Reading a Minibinder Interface on an ABM Domain Protein

The target is an ABM domain-containing protein. Its site combines helices, strands and loops, with aromatic and aliphatic side chains set among polar ones.

Target sequence: MTTSRLVADLEPPYYTAVFTSLRPDNPEGYAETSEHMQEIVKQIPGFLGYESARTPGGIGITVAYFRDEESLTAWRQNAEHQSAQRRGREQWYDAYSLHIGKVERSYSFERE

Starting binder, 64 residues in a three-helix fold: NSNDYEFSKREIRMILDMLKRLAERTGSKGIMEFYEEIKAAFEKNGDADNGDLAWALLLLMDSQ

Backbone model:
């Protein structure tokens, strides 16, 4: 279980998809995370991990990490194209953006 | 599958279970409708659209 660990020690180059969003006020502070999520994300080709955080009533950020541009593009194109037509997306998010980046350099720190 | 997504039936059921729980916890009608659409396709065809599954996983990651 890595609930407090960041995605770290990835060897560049790798790719990021940054999903930043606003959604309607929702008093639920936590979504139940099941171990099923950990099993499922391993099936995504090229997926290296993700981090997410949200300020209640405010902006949310989810960063997904991919080994290569091809796998990231396939994931995002499928999700982005399908979501454009959906009522659920319109009723859940007020706004969002997706930013694609290539990480050419990185480092990390963790205090013991 | 040219986009390299190959979720097994078991994995699709896991995604559906997580999405239903999210809909129930949030009270979101939009998420519940999305869940019902994927569930109906899965019961009819034994499969689901890769775009729907990708969006569902994004939604679940963003709802941690």

Every structure and outcome here comes from computation, and no affinity has been measured. Each trial makes substitutions in the binder and is compared with the parent, the best design up to that point.

What does D4Y+E33K do, given that binder Asp4 only grazes target Pro45 and Glu33 only grazes target Gln91? Predicted binding is about unchanged, and the starting design remains the parent. Tyr4, in the opening loop, rests against target Pro45 and Ala74, while Lys33, in the second helix, finds no lasting partner. An added contact at the edge evidently need not bring a gain.

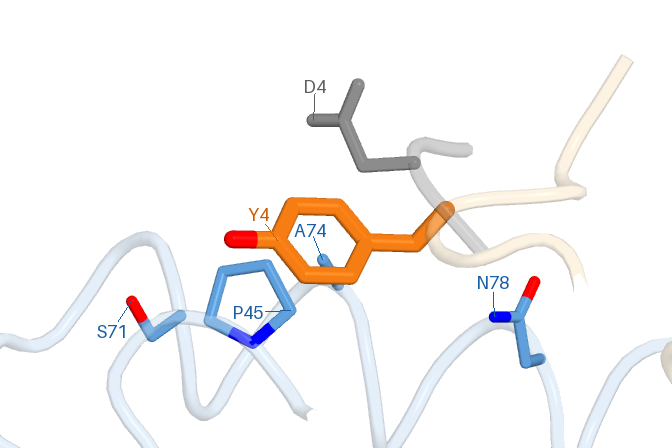
D4Y near target Pro45 and Ala74, with the old binder overlaid on the new pose, the old side chain gray, the new one orange and target residues blue. Only one of the repeated predictions is pictured each time, with dashes for its possible hydrogen bonds; the text counts only contacts that most of the models share.

How about F7I+L59K, where loop residue Phe7 lies against target Ile40 and Gln43, and third-helix Leu59 against target Trp92 and Tyr93? The pair is predicted to impair binding severely and is dropped. No reliable pose emerges. Putting a charge against two aromatic rings may be costly, though the loss of the ring at position 7 could also contribute.

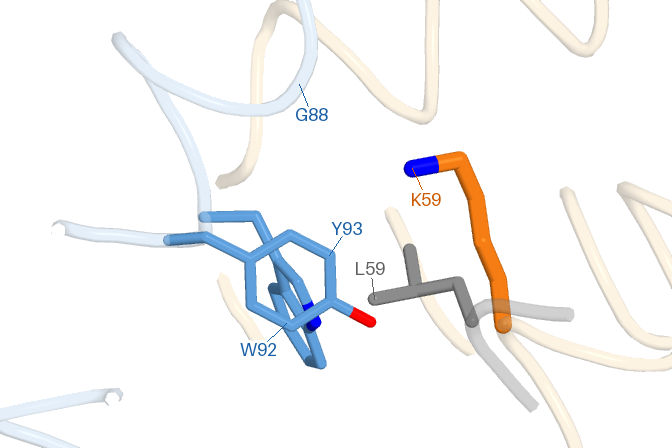
L59K with target Gly88, Trp92 and Tyr93.

What follows from I15Y+A54P, when first-helix Ile15 touches target Ile40 and third-helix Ala54 touches target Ala79? The design underperforms badly in silico and is set aside. Its placement is too uncertain to read contacts from. Proline can disrupt a helix and tyrosine may crowd the space isoleucine filled, but the two effects cannot be separated.

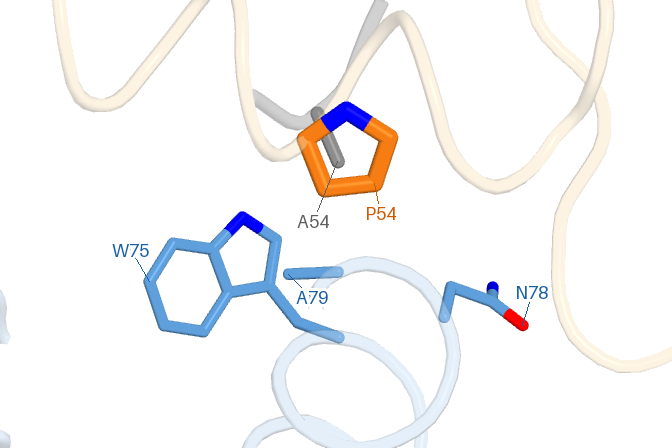
A54P with target Trp75, Asn78 and Ala79.

Binder Arg10, in the first helix, forms a salt bridge with target Glu39, and loop residue Asp49 hydrogen-bonds to target Gln82. What happens with R10T+D49E? The result is level with the parent in silico, so neither is kept. Thr10 has no steady partner and Glu49 only brushes Gln82. Both polar links seem dispensable, although new contacts from binder Tyr5 to target Ile44 and Asn78 may compensate.

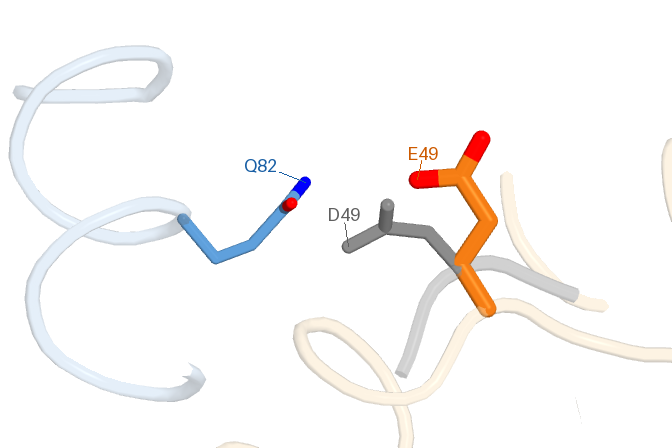
D49E with target Gln82.

What of E11Q+G30K, with first-helix Glu11 resting on target Gln43 and second-helix Gly30 scarcely reaching target Gln91? Together they are predicted to improve binding, and this design becomes the parent. Gln11 now meets target Ile40 as well as Gln43, and Lys30 lies along Gln91 and hydrogen-bonds to its backbone. A neutral amide may sit better beside isoleucine, and replacing glycine may steady the helix, but neither substitution is tested alone.

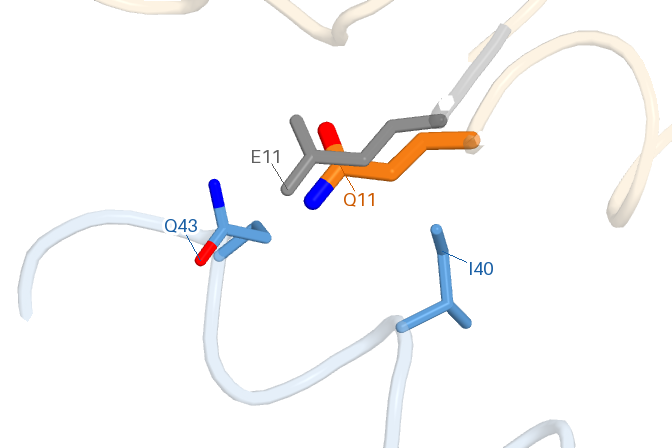
E11Q with target Ile40 and Gln43.

In this parent, first-helix Met14 contacts target His36 and Glu39, and third-helix Leu58 contacts target Phe19. How does M14W+L58F compare? It outperforms the parent in silico, and both substitutions carry forward. Trp14 covers target His36 and Ile40, while Phe58 keeps Phe19 and adds target Tyr93. The broad rings plausibly fill these surfaces more fully, with the credit belonging to the pair. The gain comes even though binder Arg10 loses its salt bridge.

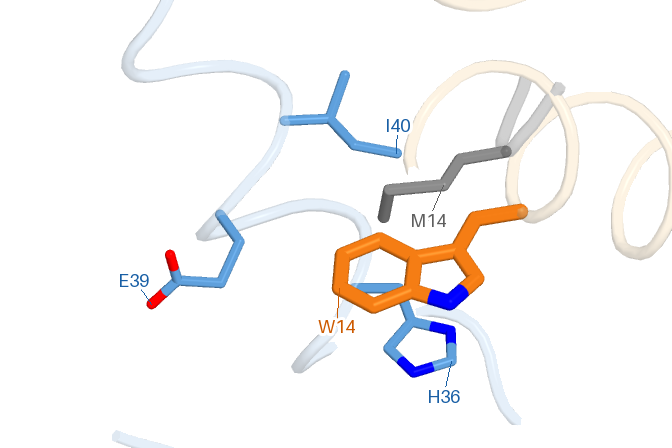
M14W with target His36, Glu39 and Ile40.

What comes of R25K+L60K, where first-helix Arg25 hydrogen-bonds to the backbone of target Gly29 and third-helix Leu60 nestles against target Tyr30 and Met37? Binding is predicted to be greatly impaired, and the parent stands. The model cannot settle on a dependable arrangement. Arginine to lysine preserves charge, so a new charge on the nonpolar Met37 patch is the likelier cause, though that is an inference.

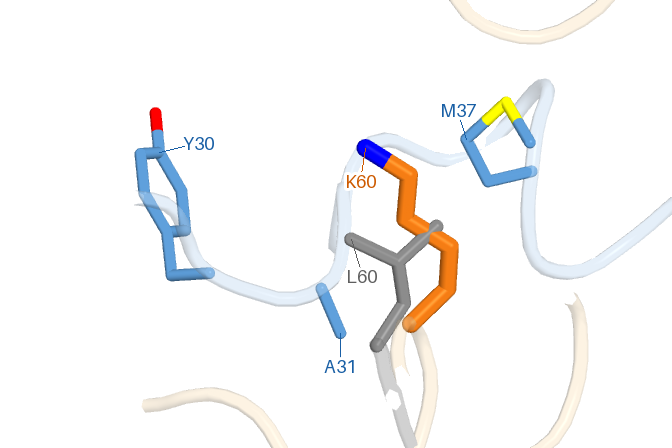
L60K with target Tyr30, Ala31 and Met37.

Binder Ala54 now sits against target Trp75 and Ala79. What does A54F do on its own? It is predicted to improve binding and joins the parent. Phe54 retains both neighbors and extends to target Ile44 and Asn78, while the backbone of binder Ser2 gains a hydrogen bond to Asn78. Here the credit goes to one substitution, probably because alanine left room that a larger side chain can use.

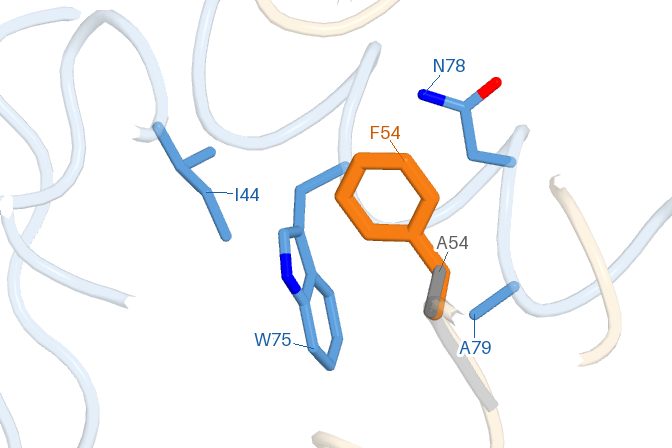
A54F with target Ile44, Trp75, Asn78 and Ala79.

Where does K30Q+F58Y lead, given that binder Lys30 leans on target Gln91 and Trp92, and Phe58 on target Phe19 and Tyr93? It underperforms in silico and is discarded. Gln30 still touches Trp92 and bonds to the Gln91 backbone, whereas Tyr58 keeps Phe19 but loses Tyr93. The added hydroxyl may fit poorly among these rings, although position 30 could share the blame.

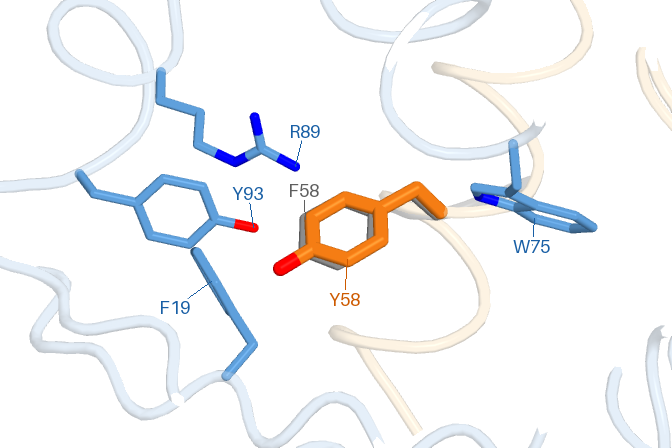
F58Y with target Phe19, Trp75, Arg89 and Tyr93.

What is the effect of L59P, at a third-helix leucine that contacts target Trp92? It is predicted to impair binding sharply, so leucine stays. Pro59 still touches Trp92, but binder Trp55 loses target Tyr93 and binder Leu57 loses target Ile40. Proline lacks the backbone NH that a helix relies on, so it probably distorts the segment that presents these neighbors.

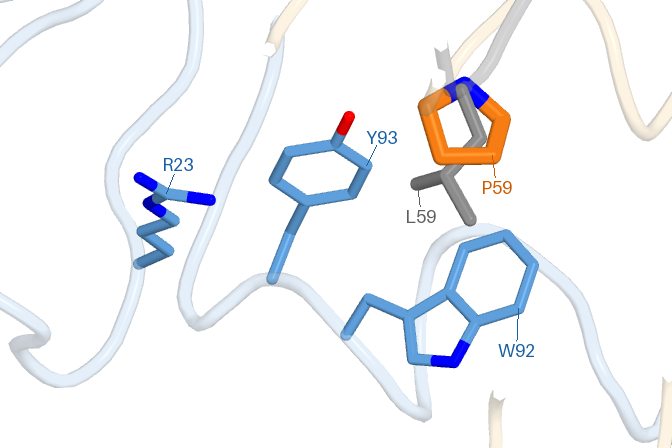
L59P with target Arg23, Trp92 and Tyr93.

Binder Asp49 just skims target Gln82, while Phe54 spans target Ile44, Trp75, Asn78 and Ala79. How does D49E+F54N fare? It roughly matches the parent in silico and is not adopted. Glu49 makes no consistent contact, while Asn54 hydrogen-bonds to Trp75 and Asn78 and packs against Trp75 and Ala79. Well-placed polar bonds may therefore stand in for the ring.

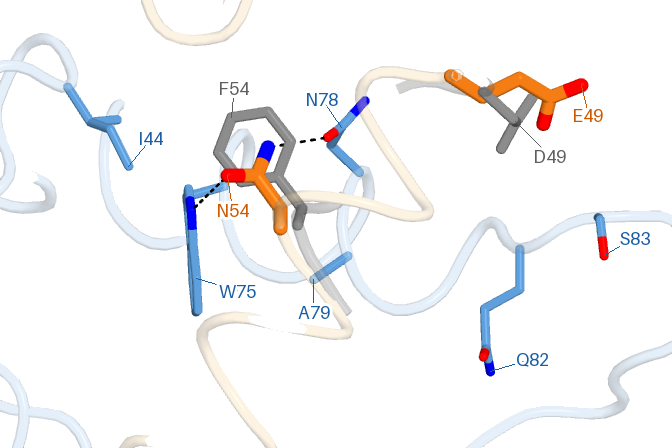
F54N and D49E with target Ile44, Trp75, Asn78, Ala79, Gln82 and Ser83.

And S2F+F54Q, which replaces that same ring along with loop residue Ser2, a hydrogen-bond partner of target Asn78 and the Trp75 backbone? This pair is predicted to impair binding and is left behind. Phe2 settles against target Ile44, Phe47 and Trp75, while Gln54 touches only Asn78. Glutamine reproduces neither the ring's packing nor asparagine's bonds, which may explain the decline, though the bulk at position 2 might also matter.

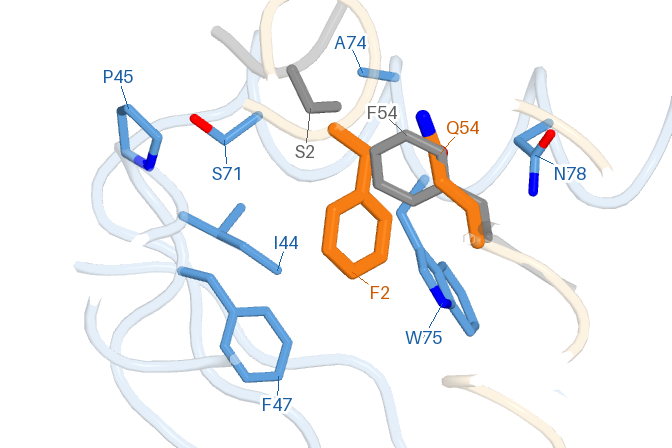
S2F and F54Q with target Ile44, Phe47, Trp75 and Asn78.

What happens under Q11F+F34Y, when binder Gln11 contacts target Ile40 and second-helix Phe34 contacts target Trp92? The design underperforms by a wide margin in silico, and the parent holds. Phe11 reaches target Ile40 and Ile44, but binder Ile15 loses Ile40, and Tyr34 leaves Trp92 and merely grazes target Arg87. Crowding along the first helix or a poorly accommodated hydroxyl could be responsible.

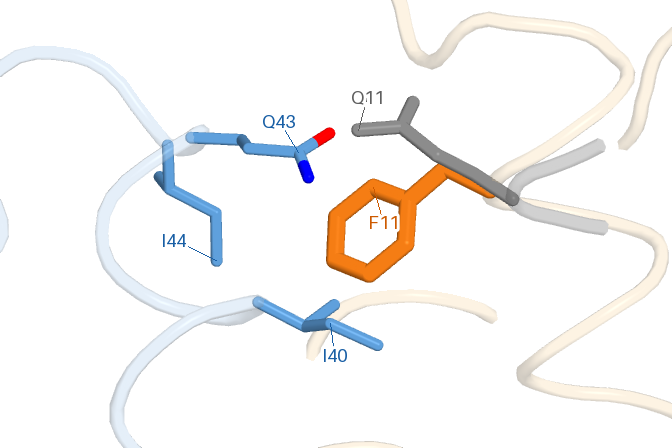
Q11F with target Ile40, Gln43 and Ile44.

What does K30D do by reversing the charge of a binder residue that rests on target Gln91 and Trp92? Predicted binding hardly moves, and lysine is retained. Asp30 gives up Gln91 but still meets Trp92. Positive charge thus seems unnecessary here, which also makes the tyrosine the stronger suspect in K30Q+F58Y.

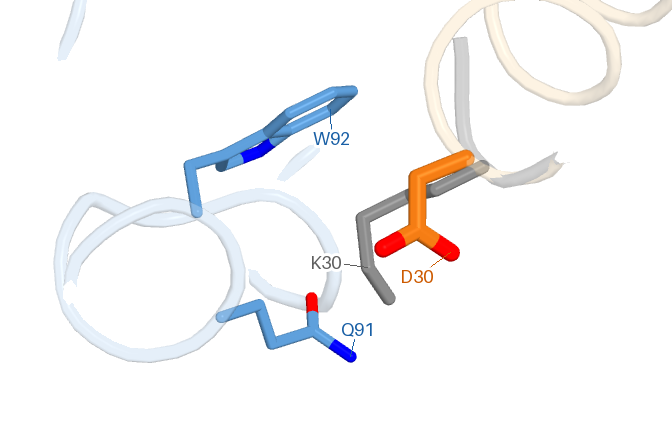
K30D with target Gln91 and Trp92.

Third-helix Leu57 lies against target Met37 and Ile40. How does the design respond to L57Q? It is predicted to impair binding heavily and is rejected. Gln57 touches target Met37 and Ile44 and hydrogen-bonds to target Trp75, but Ile40 is lost to it, and binder Phe54 loses Ile44. The new bond probably cannot repay the cost of placing an amide in such nonpolar surroundings.

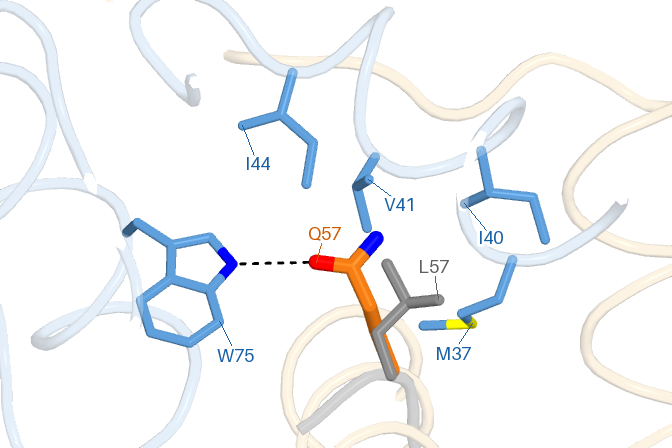
L57Q with target Met37, Ile40, Val41, Ile44 and Trp75.

What about F58M+L60H, where binder Phe58 meets target Phe19 and Tyr93, and Leu60 meets target Met37? The pair underperforms in silico and goes no further. Met58 holds Tyr93 but loses Phe19, and His60 stays on Met37. Methionine may be too slender to span both rings, or histidine too polar for its patch.

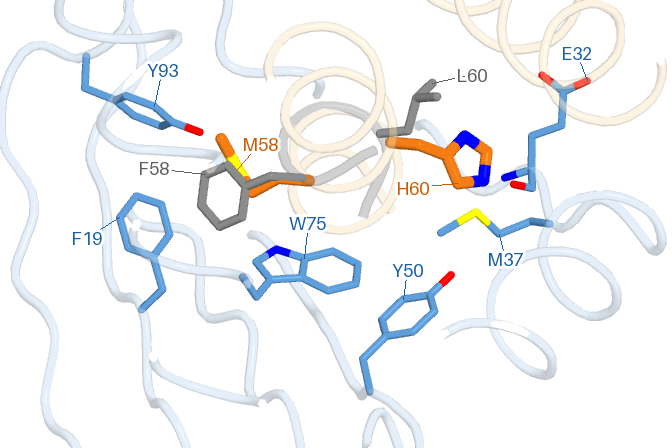
F58M and L60H with target Phe19, Met37, Tyr50, Trp75 and Tyr93.

How does M18L turn out, at a first-helix methionine that touches target Met37? It comes out about even in silico, leaving the parent in place. Leu18 makes the same contact, suggesting that either nonpolar side chain serves.

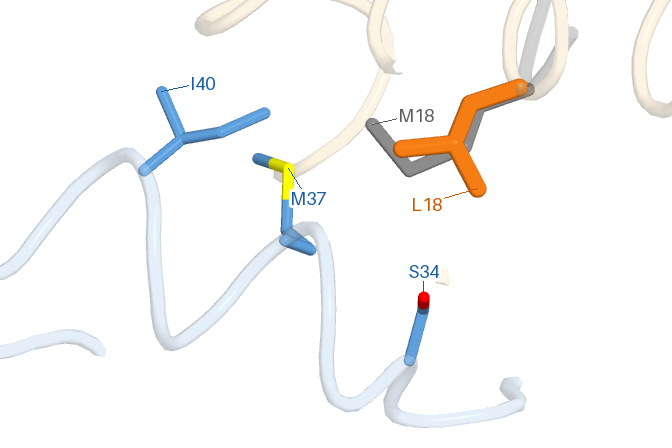
M18L with target Ser34, Met37 and Ile40.

What results from S2A+F54Y, with binder Ser2 bonded to target Trp75 and Asn78, and Phe54 spread over target Ile44, Trp75, Asn78 and Ala79? Binding is predicted to stay much the same, so the parent is kept. Tyr54 preserves the ring's contacts, and Ala2 rests on target Ala74 and Trp75. The serine's bonds appear replaceable, perhaps because binder Asn3 now bonds to Asn78.

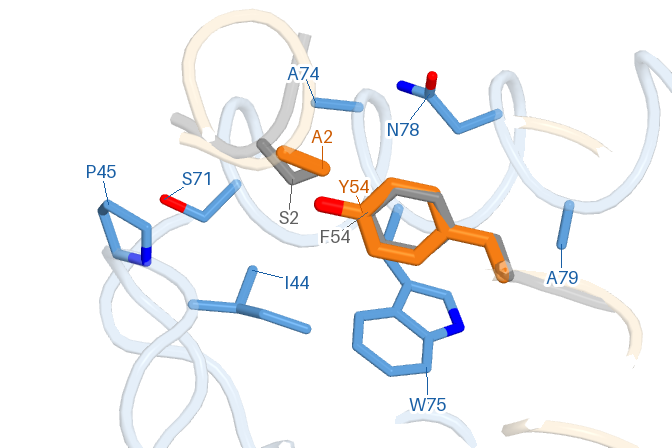
F54Y and S2A with target Ile44, Ala74, Trp75, Asn78 and Ala79.

The best design overall carries E11Q+M14W+G30K+A54F+L58F. It far outperforms the starting design in silico, and its interface is modelled with confidence.

Final sequence: NSNDYEFSKRQIRWILDMLKRLAERTGSKKIMEFYEEIKAAFEKNGDADNGDLFWALFLLMDSQ

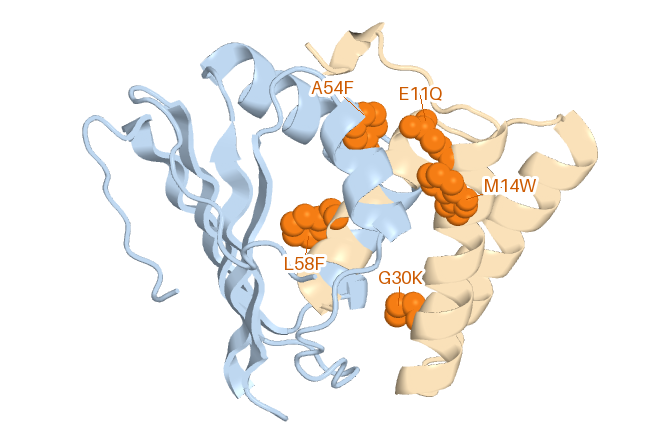
The final complex, with the target pale blue, the binder pale orange and side chains that differ from the start as orange spheres.

What, then, does this target want? The predictions favor an intact third helix with a largely nonpolar face: binder Leu57 on target Met37 and Ile40, Phe58 between target Phe19 and Tyr93, Leu59 on target Trp92 and Leu60 on target Met37. Binder position 54 does better with phenylalanine than alanine near target Trp75 and Asn78, with tyrosine and asparagine comparable in paired trials. Binder Trp55 and Met61 also pack in this region, and Asp62 forms salt bridges with target Arg23 and Arg54, but these three are untested.

Elsewhere on the binder, the predictions favor Gln11 and Trp14 near target Ile40, though both arrive with partner substitutions, and accept methionine or leucine at 18. Position 30 takes either charge, and the polar contacts of positions 2, 10 and 49 look optional. The predictions weigh most directly against proline at 59 and glutamine at 57. Paired trials also counsel against proline at 54, lysine at 59 or 60, histidine at 60, tyrosine at 15, 34 or 58, methionine at 58 and phenylalanine at 11.